A proline set in a helix, beside a leucine and a methionine, was the most distinctive residue of this site, with lysine and arginine side chains lying nearby. The target was a DNA-binding MarR family transcriptional regulator from Sphingomonadaceae, and the binder was a 63-residue minibinder with two helices joined by a loop.

Target sequence: MYALNESLAFLLNRAGVAVASAFTQELKDCRLTLPMWRVLAALWGTGEQTLSGLSEVISVEVSTLSRQVSTLVERELVYRQQSGVNWRSVNISLTPAGRALVERILPSVTRHEAAALDGISPADVRRLKTLLNKIYTNLISLDQVHPLDTQDGDRNQITT

Starting binder: SRRERRRRRRIRRASRRFDRAFDRAAAALDRSPPGEDSPEVNAALAEEFQAENQLNYARFRPD

Predicted complex (target, then binder):
């Protein structure tokens, strides 16, 4: 029997909202939204990235990410620079102010994550993160099959 | 196909809605003094969060 309170979608959504909300006040105090935070945090973790590389890390489409990056450039939190080597590349990196801002918020994010994981062994935490990534990868793989010019798969099957 | 065109339109609409919600949340934060509880900021952030969830839903529907 299907039980909503044990469904994957319900459990993930409830936990995800709780985790994301845990440091919302700290973000507001720094005039950041959660999407802005994700861009800054990703750059902190990876260093300089192309726009497309950052899009993959965050799982956000390039056009949407480009808008978010423009806002952060306006706030002097990131640099956006045309690559001299590749005319089609755009490099994104943290400014000193952006780096300082991430470093100011990270202790709060880390503290809230530790509280959320209280009573869970480090091995189970690692497995949990691995399993969540696997679930995402499984679902994104299903979405990747878009037959642009298969004339929408169904038509090809019909005509053969 | 009609299905694929409808899917692309849904994603495009959801993406534009999220972009506007992002802009509105950024603007609300700019208007509000730091550290104050602002119903306007809270509403804009909730709208942004919901719009992003709707975009992700549109992207991953198995149509």
């Amino acid at each position: 029997m299907y039980a909503l309170n044990e469904s994957l979608a319900f459990l993930l959504n409830r936990a995800g909202v709780a985790v994301a909300s845990a440091f919302t006040q700290e973000l507001k105090d720094c005039r950041l939204t959660l999407p802005m935070w994700r861009v800054l945090a990703a750059l902190w973790g990876t260093g300089e990235q192309t726009l497309s590389g950052l899009s993959e890390v965050i799982s956000v489409e390039v056009s949407t990410l480009s808008r978010q990056v423009s806002t952060l450039v306006e706030r002097e939190l990131v640099y956006r620079q045309q690559s001299g080597v590749n005319w089609r590349s755009v490099n994104i990196s943290l400014t000193p102010a952006g780096r300082a801002l991430v470093e100011r918020i990270l202790p709060s994010v880390t503290r809230h994550e530790a509280a959320a994981l209280d009573g869970i062994s480090p091995a189970d935490v690692r497995r949990l993160k691995t399993l969540l990534n696997k679930i995402y990868t499984n679902l994104i793989s299903l979405d990747q099959v878009h037959p642009l010019d298969t004339q929408d798969g169904d038509r090809n099957q019909i005509t053969t | 196909s009609r299905r694929e065109r409808r899917r692309r339109r849904r994603i495009r609409r959801a993406s534009r809605r999220f972009d506007r919600a992002f802009d509105r949340a950024a603007a609300a934060l700019d208007r509000s003094p730091p550290g104050e509880d602002s119903p306007e900021v809270n509403a804009a952030l909730a709208e942004e969060f919901q719009a992003e969830n709707q975009l992700n839903y549109a992207r991953f529907r198995p149509d």

All structures and outcomes here were computed, with each effect judged by comparing predicted interfaces, and nothing was measured. Each variant was made from the best design so far, called the parent. In the substitutions, residue numbers are the binder's.

## Variant 1: E4S, E52A, F60Y

Consider E4S, E52A and F60Y, which together were predicted to worsen binding greatly. In the parent, E4 on the first helix made no lasting contact. On the second, E52 formed a salt bridge with target R38 and F60 lay against target I140. Alanine could not keep that bridge, a plausible cost, but the variant had no reliable pose and no single cause could be assigned.

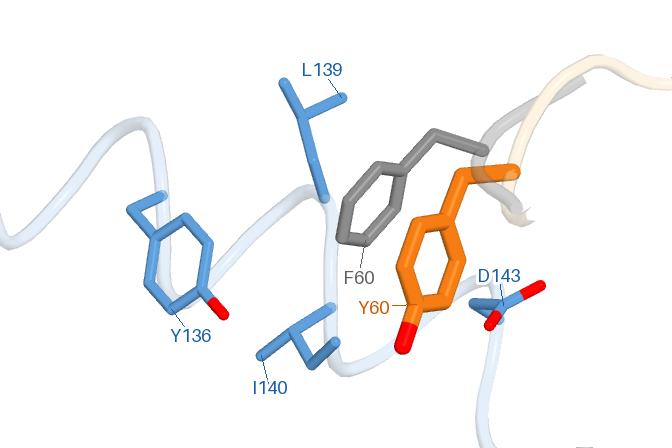
F60Y overlaid on the parent's pose near target Y136, L139, I140 and D143, with the old side chain gray, the new one orange and target residues blue. Only one of the repeated predictions is pictured each time, with dashes for its possible hydrogen bonds; only those that persist from model to model count as bonds in the text.

## Variant 2: F22S, V41W, R59H

With F22S, V41W and R59H, predicted affinity fell sharply. Binder F22 had covered target P35, M36, Q68 and T71, V41 had rested on target K28, and R59 had hydrogen-bonded to the backbone of target S59. Serine would leave much of the F22 patch bare, though without a credible model of the complex this remained an inference.

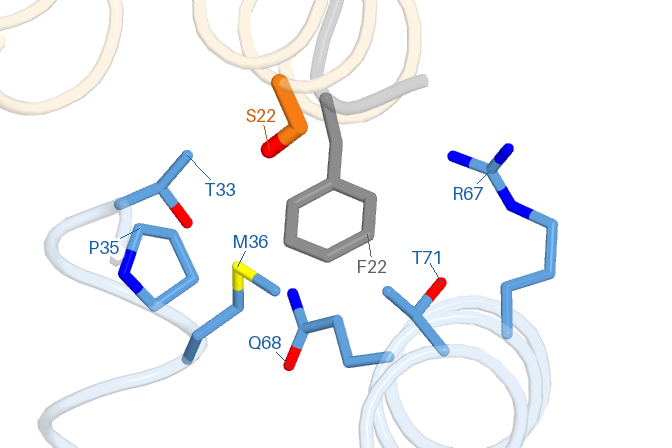
F22S near target P35, M36, Q68 and T71.

## Variant 3: A26E, L29K, F60H

Were A26E, L29K and F60H adopted, the target was expected to be held far more weakly. The backbone of binder A26 had hydrogen-bonded to target R75, while L29, late in the first helix, had leaned on target R31 and L32. Lysine there might have been repelled by R31, and histidine offered target I140 a more polar partner. The placement was too uncertain to check either idea.

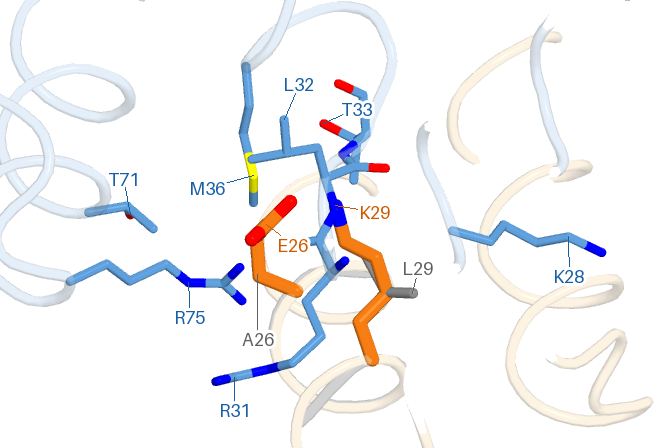
L29K and A26E overlaid on the parent's pose near target R31, L32 and R75.

## Variant 4: L29V, D30R, P34D

The complex bearing L29V, D30R and P34D was predicted to be much looser than the parent's, and no dependable pose emerged. Binder D30 had paired with target R75, so arginine would exchange attraction for likely repulsion. Valine also shortened the reach toward target R31 and L32. Binder P34, in the loop, had only grazed target D29.

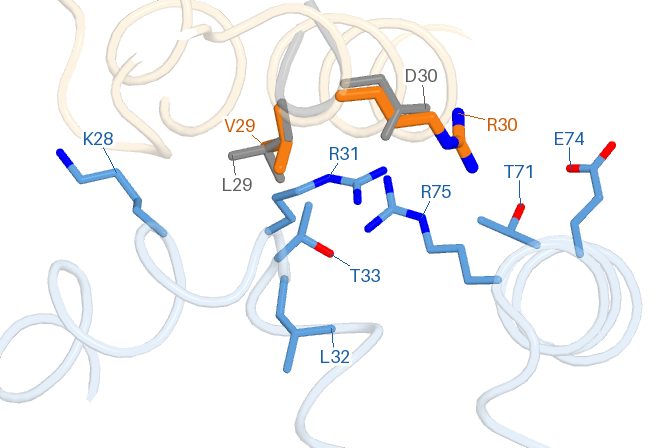
L29V and D30R overlaid on the parent's pose near target R31, L32 and R75.

## Variant 5: F22Y, L29V, N42K

For F22Y, L29V and N42K, the prediction was a large setback. Binder N42, on the second helix, had hydrogen-bonded to target K28, where another lysine would bring like charges together. Both nonpolar substitution sites had also been in contact with the target, and the lack of a trustworthy pose left the three effects unresolved.

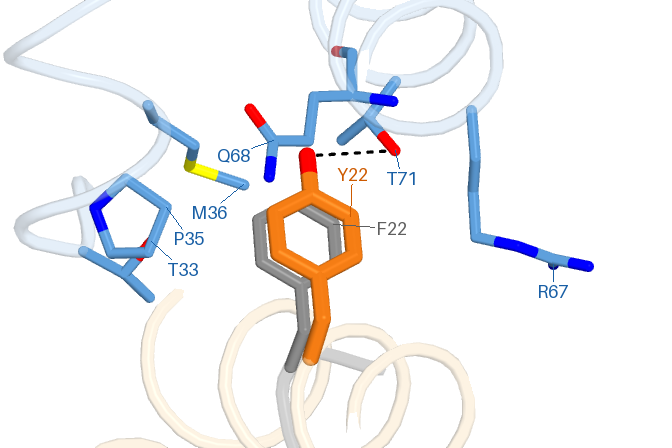
F22Y near target P35, M36, Q68 and T71.

## Variant 6: L29I

The L29I variant was predicted to bind far less tightly than the parent. Isoleucine still met target R31 but lost L32, while binder F60 picked up target Y136. Branching next to the backbone may have kept the side chain from reaching L32, although so modest a change in contacts did not fully explain the drop.

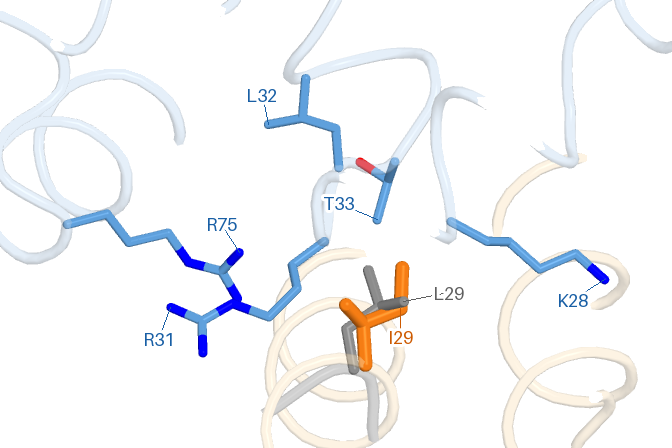
L29I near target K28, R31 and L32.

## Variant 7: L29Y

Consider L29Y, which improved predicted binding. Tyrosine kept leucine's contacts with target R31 and L32 and extended to K28. Its backbone hydrogen-bonded to R31, and its side chain to the backbone of L32. In the loop, binder D37 gained a salt bridge with K28. The ring probably suited the long nonpolar stems of lysine and arginine, with the hydroxyl fixing it in place. This variant became the parent.

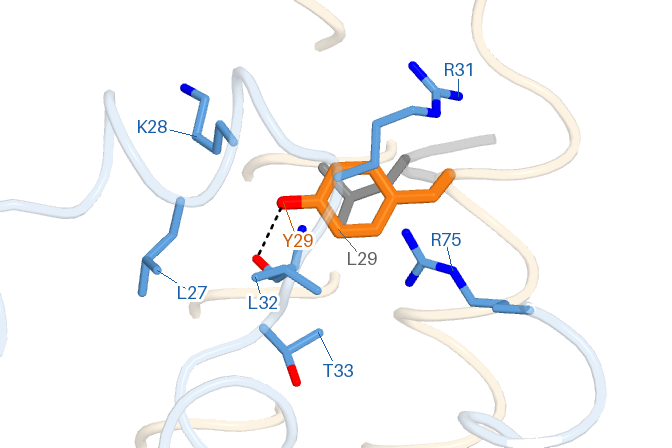
L29Y near target K28, R31 and L32.

## Variant 8: Y29L, D37E, N53Q

With Y29L, D37E and N53Q, affinity was expected to decrease. Leucine gave up the tyrosine's hydrogen bonds and its reach to target K28. Binder E37 merely brushed target Q25 and K28, losing the salt bridge. Binder Q53 gained a hydrogen bond to target N13 and V41 settled against K28, but these apparently did not compensate.

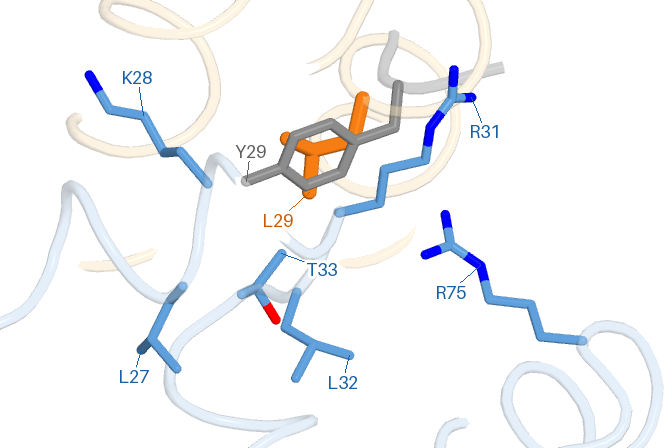
Y29L near target K28, R31 and L32.

## Variant 9: R8E

Were R8E adopted, the target was predicted to be held about as tightly. Neither arginine nor glutamate at this early position in the first helix made persistent contact, which probably explained why a charge reversal mattered so little. The parent was kept.

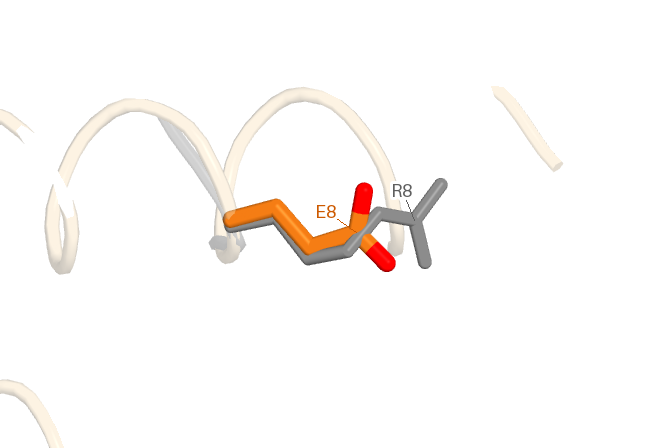
R8E, with the parent overlaid on the new pose and no target residue close enough to be drawn.

## Variant 10: F22Y, E48Y, E52G

The complex with F22Y, E48Y and E52G was modelled as far looser, with no convincing pose. On the second helix, binder E48 had hydrogen-bonded to target T33 and lain against T33 and P35, where a ring might have crowded its neighbours. Glycine at 52 removed the partner of target R38 and could have weakened the helix. None of the three was isolated.

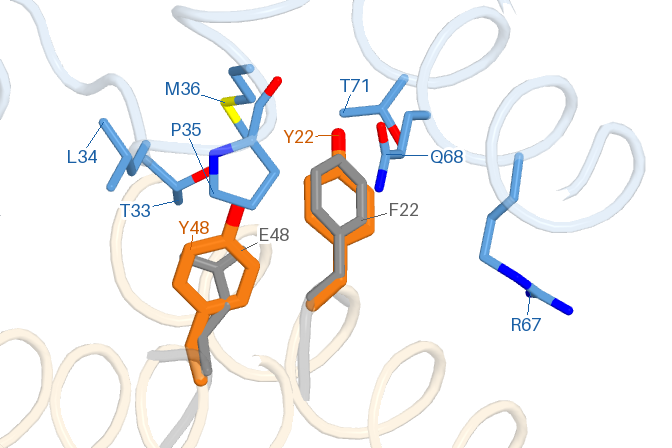
F22Y and E48Y overlaid on the parent's pose near target T33, P35, M36 and Q68.

## Variant 11: R8E, N42D, N53Q

For R8E, N42D and N53Q, the prediction was an improvement. Binder D42 turned asparagine's hydrogen bond with target K28 into a salt bridge, while D37 lost its own bridge to that lysine. Binder E8 still had no stable contact, and Q53 only skimmed target N13. An acid on the helix may have held K28 better than one on the loop, but N42D was never tested alone. All three substitutions passed into the new parent.

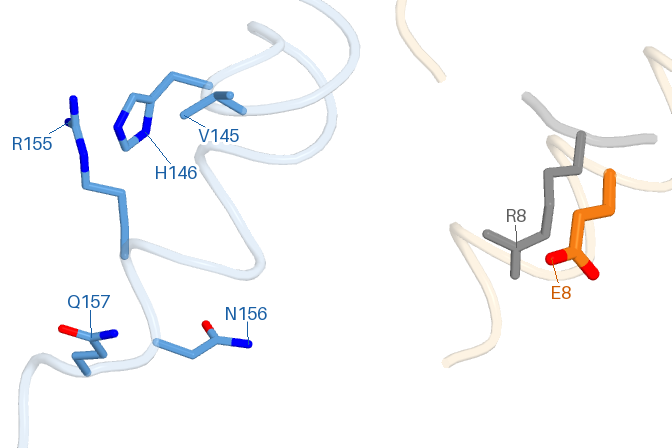
R8E with target V145, H146, R155, N156 and Q157.

## Variant 12: F60Y

The F60Y variant was predicted to bind about as tightly as the parent. Phenylalanine had rested on target I140 and D143, whereas tyrosine rested on Y136 and I140. Either ring seemed able to cover I140, and the hydroxyl found no hydrogen bond. The substitution was not retained.

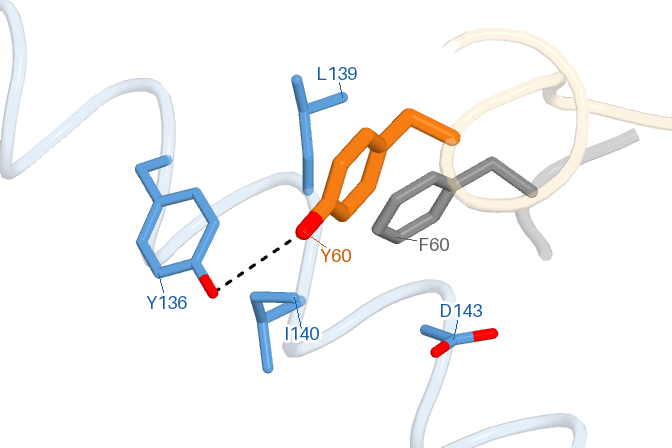
F60Y near target Y136, I140 and D143.

## Variant 13: F22Y, Y29V, E48L

Consider F22Y, Y29V and E48L, which made predicted binding much worse. Binder Y22 kept the old contacts, reached target R67, and hydrogen-bonded to target T71 and the backbone of Q68. However, V29 lost target K28 and the tyrosine's hydrogen bonds, and L48 stayed on target T33 and P35 without bonding to T33. The binder shifted, and its F18 left P35. New bonds at one position evidently did not guarantee a better interface.

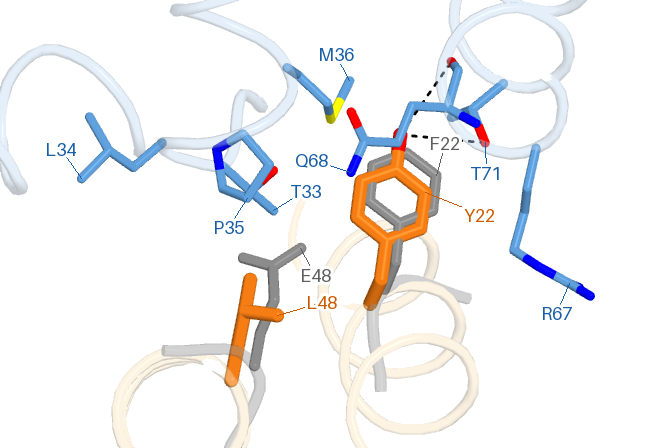
F22Y and E48L near target T33, P35, Q68 and T71.

## Variant 14: F22I

With F22I, computed affinity dropped steeply. Isoleucine retained target P35 and Q68 but lost M36 and T71. The binder moved, making some new contacts but breaking the hydrogen bonds from its S15 to target T64 and its E48 to target T33. The broad, flat ring had probably both filled this patch and positioned the helices.

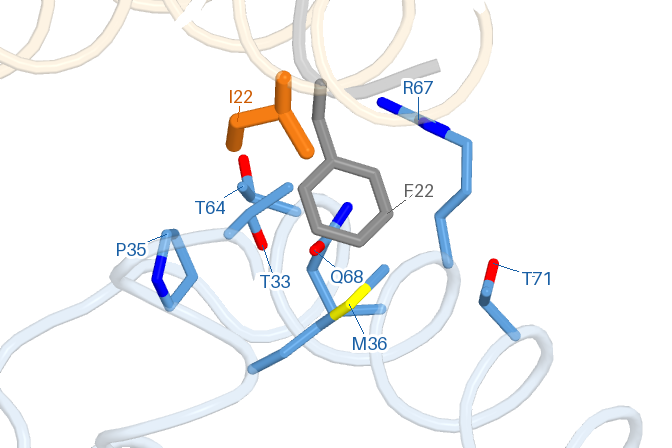
F22I near target P35, M36, Q68 and T71.

## Variant 15: D23E, Y29F, P34S

Were D23E, Y29F and P34S adopted, the target was expected to be held more weakly. Binder F29 still covered target K28, R31 and L32, but without the hydrogen bonds. The longer E23 hardly met target R67, with which aspartate had formed a salt bridge. In the loop, S34 lost proline's faint contact with R31, and the backbone of binder S32 no longer bonded to it. Any of these polar losses could have contributed.

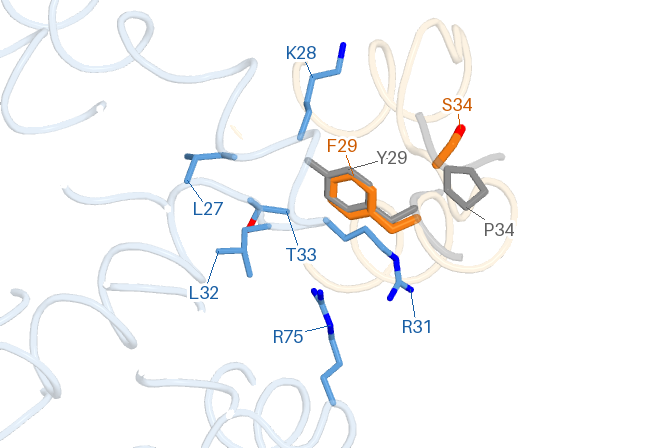
Y29F and P34S near target K28, R31 and L32.

## Variant 16: F18L, E48Q, F60Y

The complex carrying F18L, E48Q and F60Y was predicted to be far looser and could not be placed reliably. Binder F18 had lain on target P35 and T64, and E48 on T33 and P35. Since F60Y alone had been neutral, suspicion fell on the smaller side chain at 18, the lost charge at 48, or their combination.

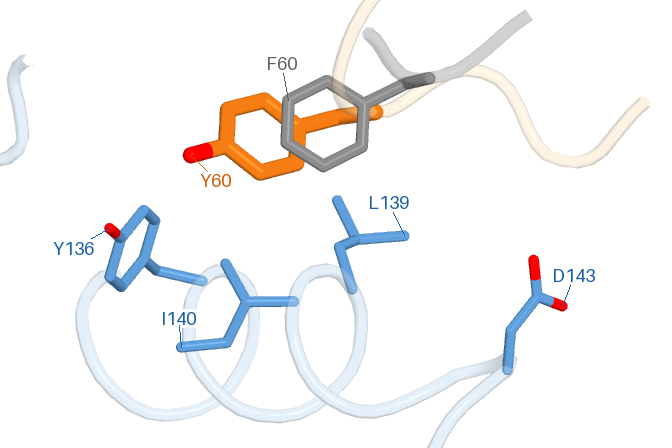
F60Y near target Y136, L139, I140 and D143.

## Variant 17: E52R

For E52R, the prediction was a major setback. The salt bridge with target R38 gave way to two positive side chains close together, and the binder's pose changed. Repulsion and the lost bridge were the likely causes, consistent with the earlier variants that removed this acid.

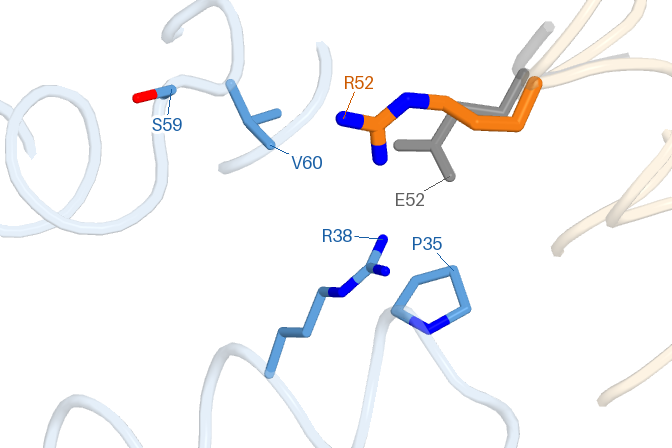
E52R near target R38, P35, S59 and V60.

## Variant 18: P62K

The P62K variant was predicted to bind about as well as the parent. Proline in the binder's tail had made no consistent contact, and lysine just grazed target L142. The position seemed too peripheral to matter, and the parent was kept.

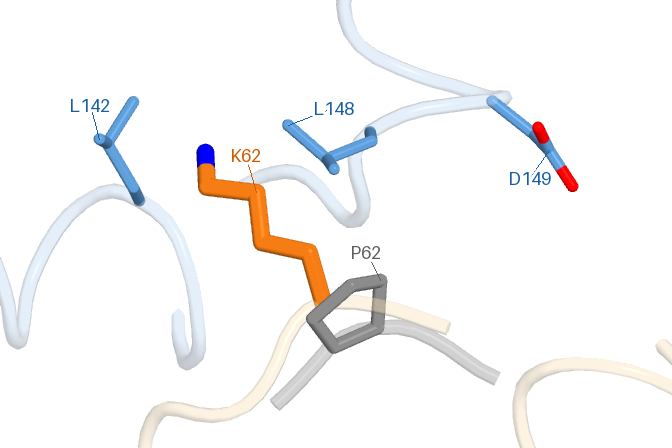
P62K near target L142, L148 and D149.

## Variant 19: L45H

Consider L45H, which worsened predicted binding. Histidine, on the second helix, kept leucine's contacts with target K28 and T33 and added a hydrogen bond to the backbone of L32. Binder Y29, however, lost contact with K28. The polar ring may have disturbed the neighbouring tyrosine or been costly to bury.

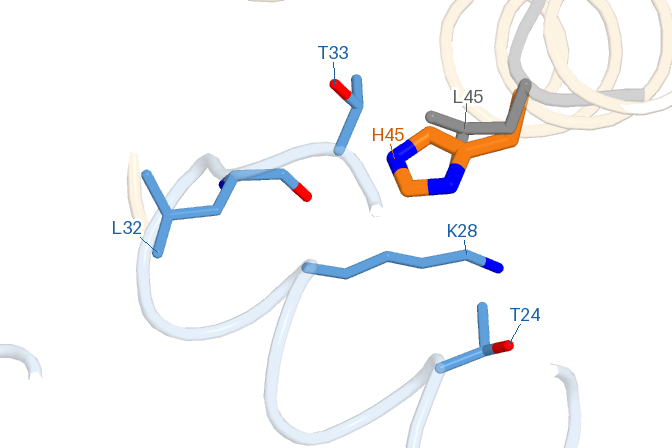
L45H near target K28, L32 and T33.

## What the predictions favored

The best design was variant 11, carrying R8E, L29Y, N42D and N53Q. It had a confidently modelled interface and was predicted to bind far better than the start.

Final binder: SRRERRRERRIRRASRRFDRAFDRAAAAYDRSPPGEDSPEVDAALAEEFQAEQQLNYARFRPD

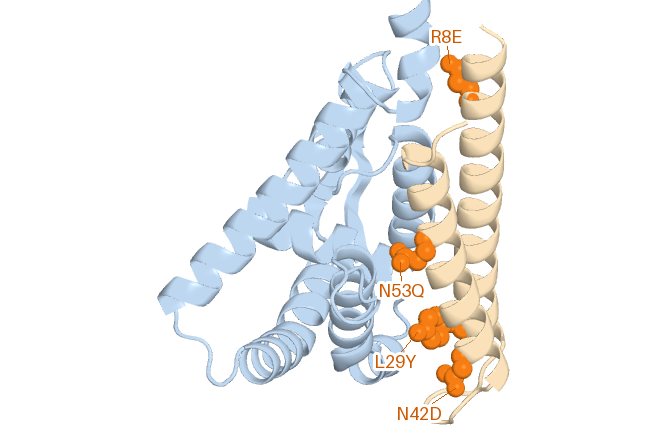
The final complex, with the target pale blue, the binder pale orange and the side chains that differ from the start as orange spheres.

The predictions favored phenylalanine at binder position 22, across target P35, M36, Q68 and T71, and tyrosine at 29, against target K28, R31 and the backbone of L32. Leucine suited 45, beside target K28 and T33, and either phenylalanine or tyrosine served at 60, over target I140. Binder F18 on target P35 and F49 on target V17 added nonpolar cover, though neither was tested alone.

The models also favored acids facing the target's basic residues. Binder E52 opposite R38 had the clearest support, while the evidence for D42 opposite K28 and D23 opposite R67 came from combined substitutions. The best design also kept hydrogen bonds from binder S15 and D19 to target T64, and from E48 to target T33. Positions 8 and 62 tolerated the substitutions tried.

The predictions argued against isoleucine at 22 or 29, histidine at 45, and a positive charge facing target R38. They also gave no support to adding a hydrogen bond at the expense of contacts already in place.